A cysteine sat in a short loop between a strand and a helix, and around it lay the site we'll be looking at. It belonged to our target, a nitrogen-fixing NifU domain protein from Thermotogota, and the binder was a nanobody.

The target: MTYSEKFKQLFMYPAHANQIDYTHTAEVVYPEHGDRVRIFVKLENFLIKDISFKAIGCPRVIAASEALCRLVNGKNINIALEINEEHIRQEMDFHDKEFKCIMAPVEALKKALSKLENE

The starting nanobody: EVQLVESGGGLVKPGGSLRLSCAASGFTISSYNMAWFRQAPGKEREFVSAILAAGVIAYVDSVKGRFTISRDNAKNSLYLQMNSLRAEDTAVYYCAAASSSFYGSRTKWYWGQGTLVTVSS

Every structure and binding effect here was computed, and none was measured at the bench. Numbering runs sequentially along each chain, without an antibody scheme.

## Mutant 1: A98->S

When A98->S was introduced into the starting design, predicted binding held steady. This CDR3 alanine had only grazed target Y13. Serine hydrogen-bonded to that tyrosine, but binder T107 stopped leaning on it, perhaps an even trade. Alanine stayed.

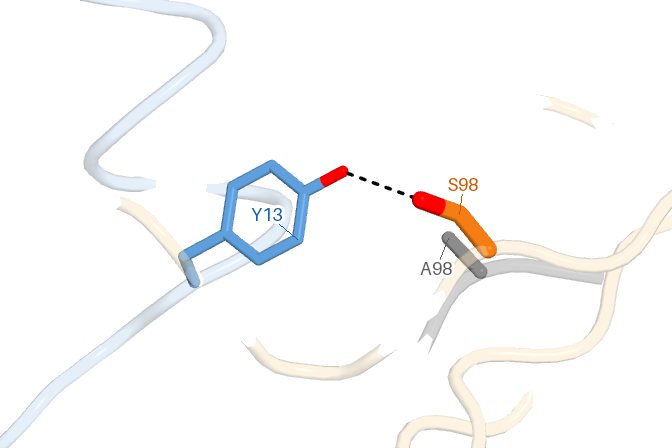
A98->S beside target Y13, with the old side chain gray, the new one orange and the target blue. Each close-up shows one of several predicted models, with close polar atoms joined by dashes; a bond that most other predictions lack is treated as absent in the text.

## Mutant 2: A58->Y

Bottom line on A58->Y: far poorer predicted binding. In CDR2, the alanine had rested against target F11, and with tyrosine no reliable complex emerged. Presumably a space that suited a methyl group couldn't hold a ring.

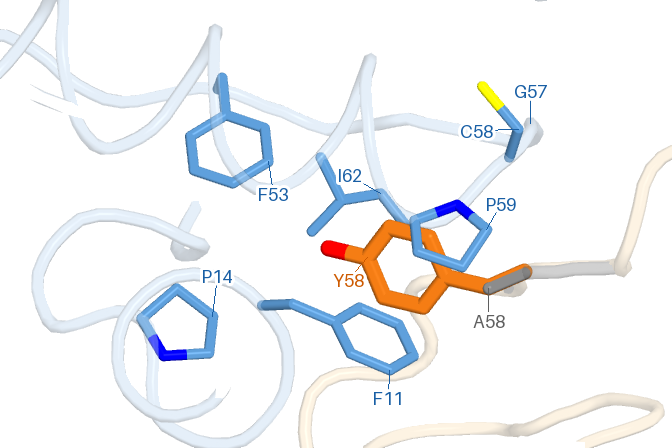
A58->Y laid onto the earlier pose, among target residues including F11, F53, P59 and I62.

## Mutant 3: I57->V

What happened to modelled binding with I57->V was that it went down. Both CDR2 residues made backbone hydrogen bonds with target A55 and G57 and lay against target I56. The contacts alone didn't explain the loss, though valine, a carbon smaller, may have buried less surface.

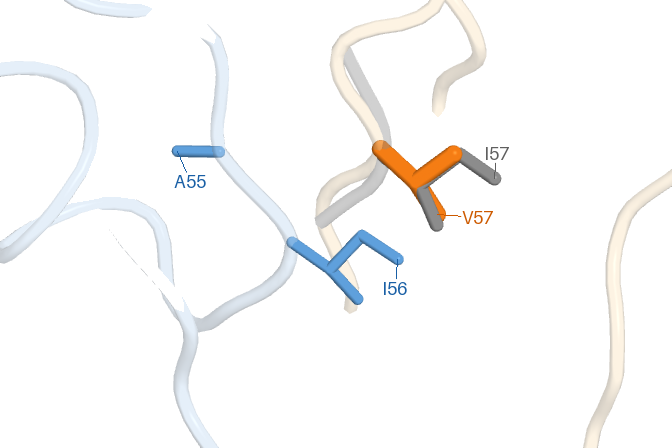
I57->V beside target A55 and I56.

## Mutant 4: I57->W

Introducing I57->W gave us a decline in predicted binding. Where isoleucine had lain along the target's strand, the tryptophan mutant couldn't be placed with confidence. With smaller and larger both worse, the fit against target I56 seemed to depend on shape.

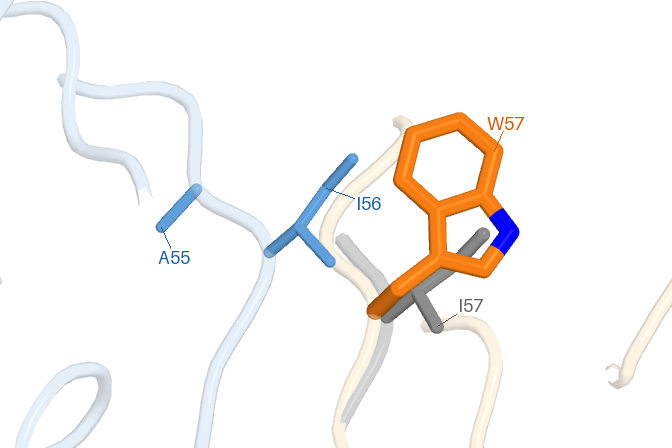
I57->W beside target A55 and I56.

## Mutant 5: A54->E

When A54->E went into CDR2, computed binding fell sharply. Alanine had touched target A17 while its backbone hydrogen-bonded to target K54. Glutamate left no dependable pose, possibly because its length and charge were hard to accommodate there.

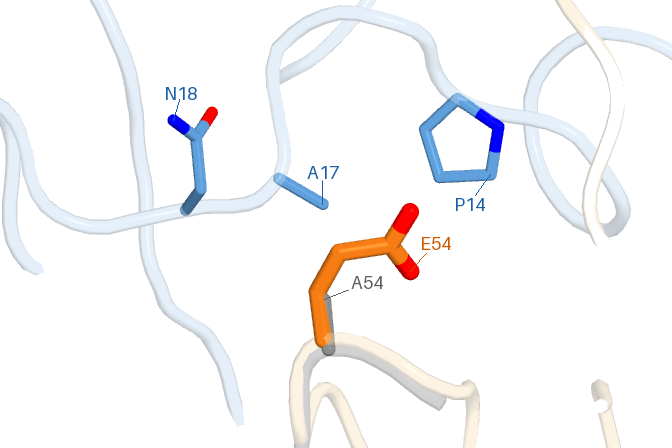
A54->E near target P14, A17 and N18.

## Mutant 6: Y59->N

The bottom line on Y59->N was much weaker predicted binding. This CDR2 tyrosine had bonded to target G57, backbone to backbone. Asparagine has the same backbone, yet the complex became uncertain, suggesting that the side chain mattered too.

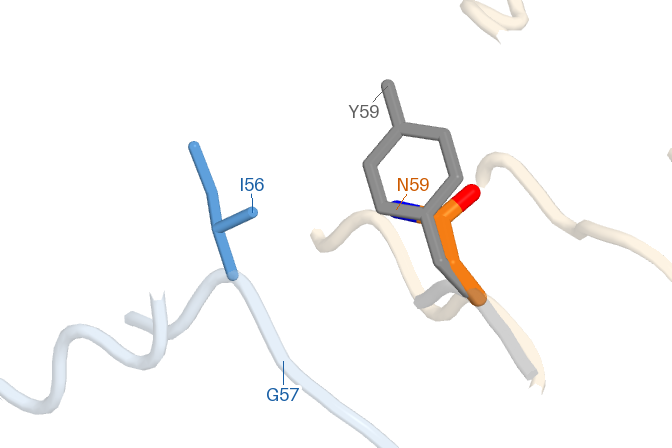
Y59->N beside target I56 and G57.

## Mutant 7: Y59->F

What happened with Y59->F? Expected binding dropped steeply. Phenylalanine removed only the hydroxyl, yet no convincing pose remained. The backbone bond to target G57 couldn't account for that, but evidently a ring alone wasn't enough.

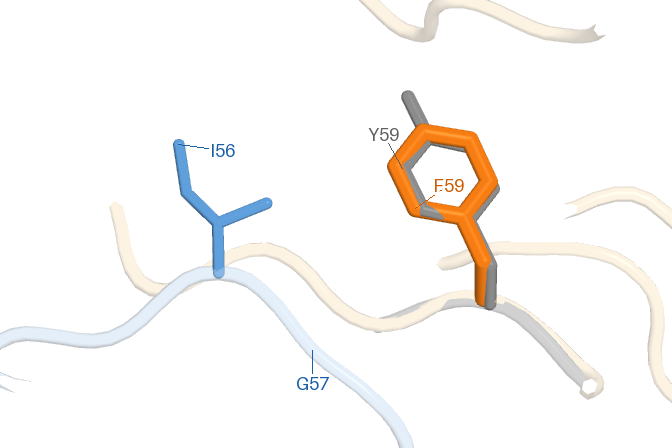
Y59->F beside target I56 and G57.

## Mutant 8: A53->G

With A53->G, what we got was no real shift in predicted binding. This CDR2 alanine had no steady contact, and glycine just brushed target A17. Around it, binder L52 met target F11, binder V56 met target F53, and binder G55 gained a backbone bond with target A55. Binder K64 also escaped the like charge of target R60. But binder A54 lost its hold on target A17 and K54, perhaps cancelling those gains. The starting design remained the best so far.

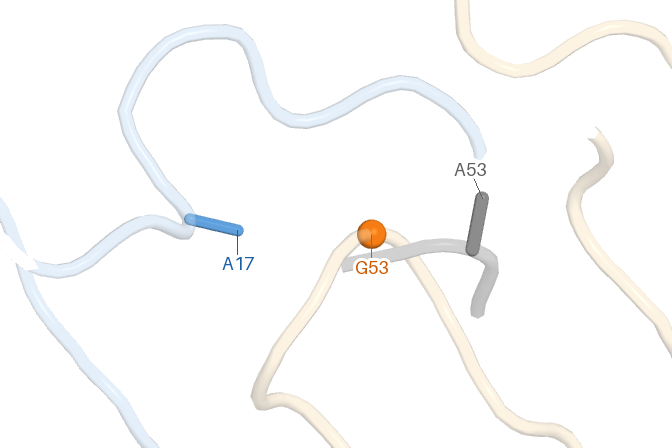
A53->G near target A17.

## Mutant 9: L52->I

When L52->I was introduced, predicted binding improved greatly. In CDR2, leucine had rested on target P14, whereas isoleucine reached target F11 and M12 as well. Binder G55 gained the backbone bond to target A55, and binder V56 met target F53. Binder A54 left target A17, and binder K64 no longer sat close to target R60.

Notice that the previous mutant had shared most of those changes without benefit. This one also reached target M12 and kept the bond to target K54. Branching closer to the backbone plausibly fitted the same atoms more snugly into this hydrophobic patch. It became the best design so far.

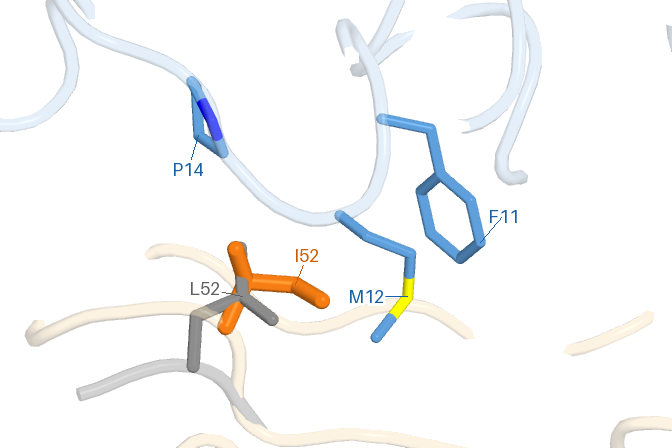
L52->I against target F11, M12 and P14.

## Mutant 10: A53->I

Bottom line on A53->I, added to that design: far poorer modelled binding. Alanine by now skimmed target A17, and isoleucine yielded no trustworthy pose. Since glycine had been tolerated earlier, bulk was the likely problem.

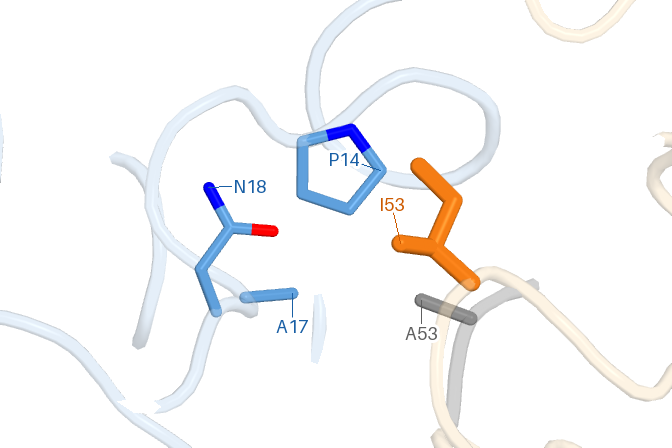
A53->I near target P14, A17 and N18.

## Mutant 11: Y59->G

What happened to predicted binding with Y59->G was that it plunged. Tyrosine now lay against target I56 besides bonding to target G57, and with glycine the binder's placement was uncertain. Removing the side chain may have cost both packing and backbone rigidity.

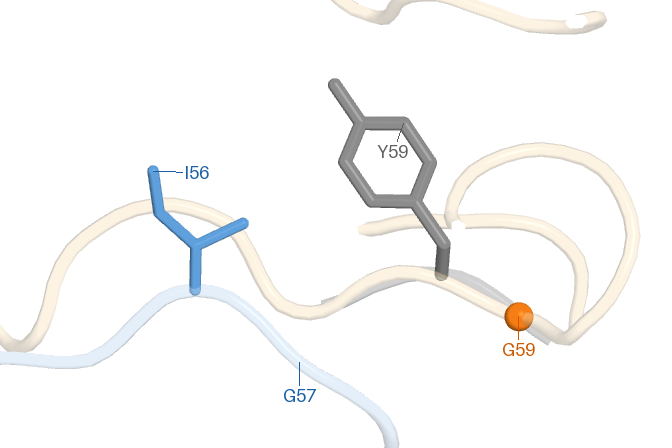
Y59->G beside target I56 and G57.

## Mutant 12: N33->K

Introducing N33->K gave us an improvement in computed binding. This CDR1 asparagine had hydrogen-bonded to the backbone of target M12. Lysine kept that bond and also lay across target M12 and Y13. No salt bridge appeared, so the benefit probably came from lysine's long hydrocarbon stem. The best design so far now carried L52->I + N33->K.

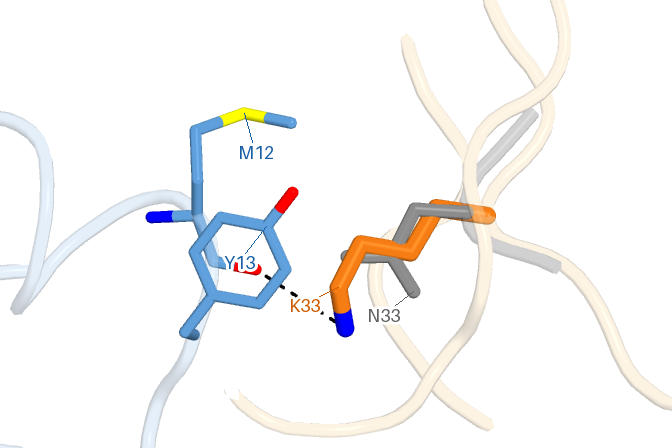
N33->K beside target M12 and Y13.

## Mutant 13: A54->S

When A54->S entered the best design so far, predicted binding declined severely. Alanine's remaining contact had been its backbone bond to target K54, yet one added hydroxyl left no credible pose. Together with glutamate, this hinted at a spot intolerant of extra size or polarity.

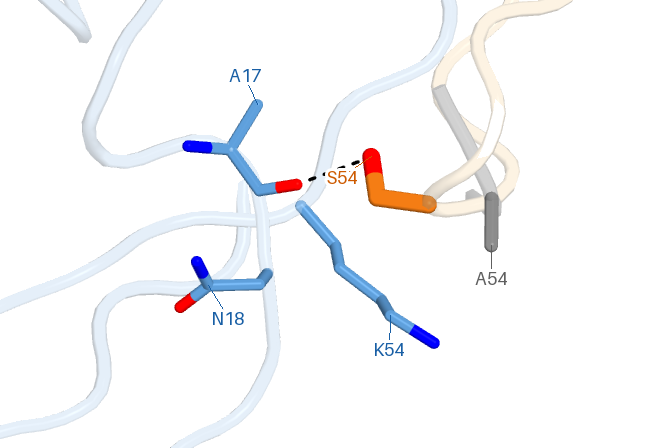
A54->S near target A17, N18 and K54.

## Mutant 14: T107->Y

Bottom line on T107->Y: predicted binding was essentially unaffected. In this design, the CDR3 threonine hydrogen-bonded to target Y13, and tyrosine packed against it instead. One contact apparently replaced another of similar worth, and threonine stayed.

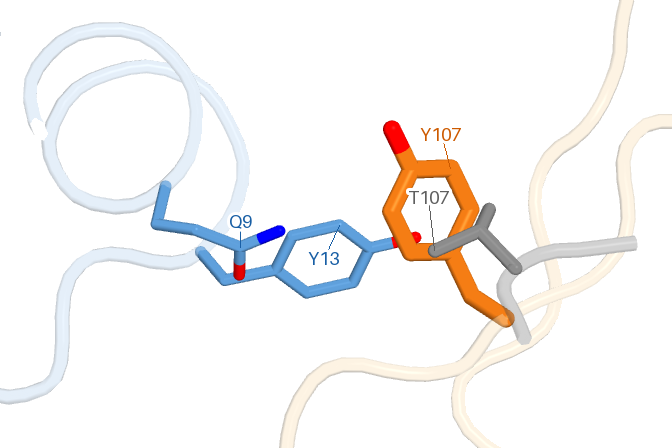
T107->Y near target Q9 and Y13.

## Mutant 15: Y59->R

And what happened with Y59->R? Modelled binding stayed put. Arginine kept the backbone bond with target G57 and gave up the packing on target I56. It gained a hydrogen bond to the backbone of target H33 and a salt bridge with target D35. Meanwhile, binder K64 lost its own bridge to that aspartate and its contact with target G57, so the salt bridge had merely changed hands.

Unlike asparagine, phenylalanine and glycine, arginine shares tyrosine's combination of long reach and a polar tip, which may be why it was tolerated. Tyrosine was retained.

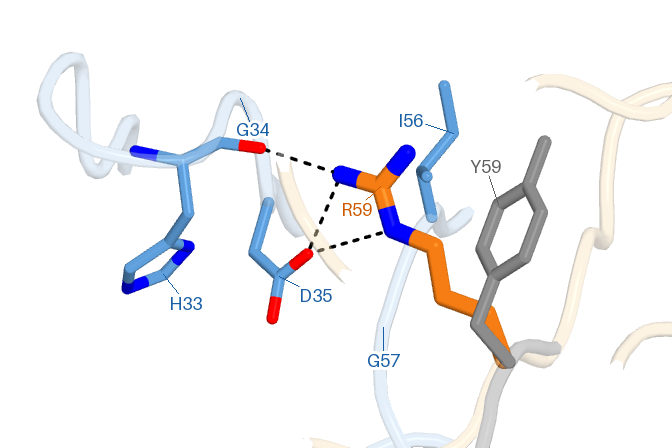
Y59->R among target H33, G34, D35, I56 and G57.

## Mutant 16: S101->G

Introducing S101->G brought no appreciable shift in expected binding. Neither residue at this CDR3 position made lasting contact with the target, so there was probably little to lose. Serine stayed.

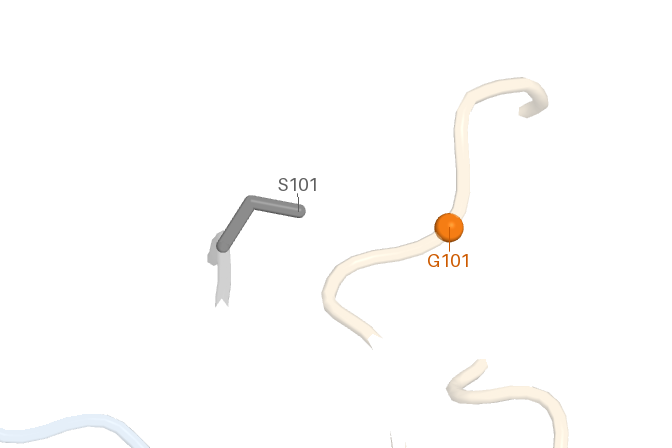
S101->G with the old binder laid onto the new pose and no target residue close enough to draw.

## Mutant 17: W109->V

When W109->V was introduced, predicted binding declined. The broad CDR3 tryptophan had covered target M12, which valine seemed too short to reach. Binder T107 also lost its hydrogen bond to target Y13, and the mutation was dropped.

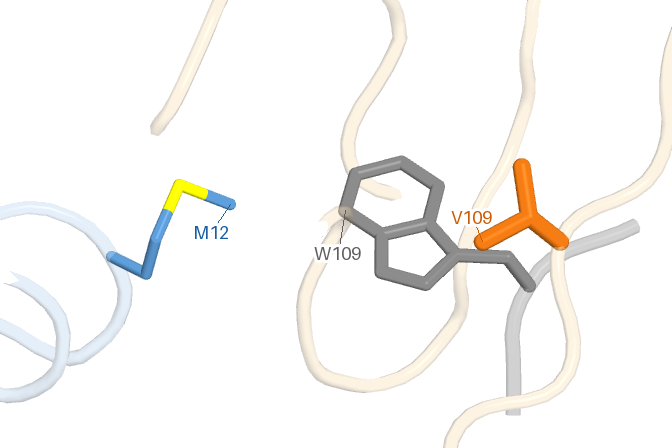
W109->V beside target M12.

## What the target wanted

The best design overall was L52->I + N33->K, predicted to bind far better than the start, with a confidently modelled interface.

Its sequence: EVQLVESGGGLVKPGGSLRLSCAASGFTISSYKMAWFRQAPGKEREFVSAIIAAGVIAYVDSVKGRFTISRDNAKNSLYLQMNSLRAEDTAVYYCAAASSSFYGSRTKWYWGQGTLVTVSS

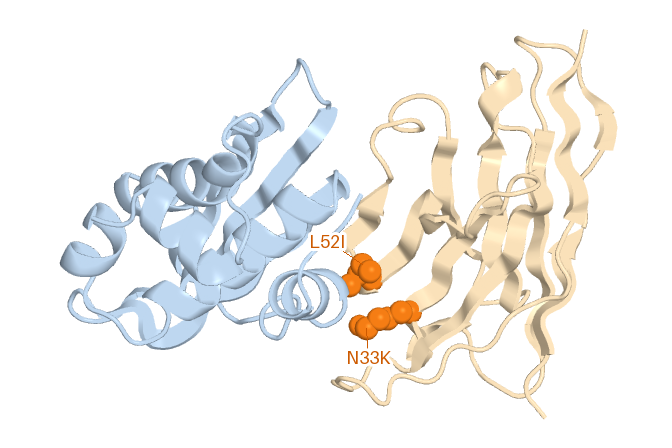
The whole final complex, with the target pale blue, the binder pale orange and the side chains from L52->I + N33->K as orange spheres.

So what did the predictions favor? First, close coverage of the target's F11, M12, Y13 and P14 patch. On the binder, that meant a branched hydrophobic I52, a long hydrogen-bonding K33 and a broad aromatic W109, with F102, Y103 and T107 gathered around the target's tyrosine.

Second, they favored a CDR2 backbone paired with the target's strand at A55 and G57, with isoleucine at binder position 57 and a long, polar-tipped tyrosine or arginine at 59. Framework salt bridges joined binder D61 to target R60 and binder K64 to target D35, though neither binder position was mutated.

Finally, they argued against bulk at binder positions 53 and 58, larger polar residues at 54, resizing 57, shortening 59 or removing its polar tip, and shrinking 109. The predicted gains came with closer packing that left the backbone hydrogen bonds intact.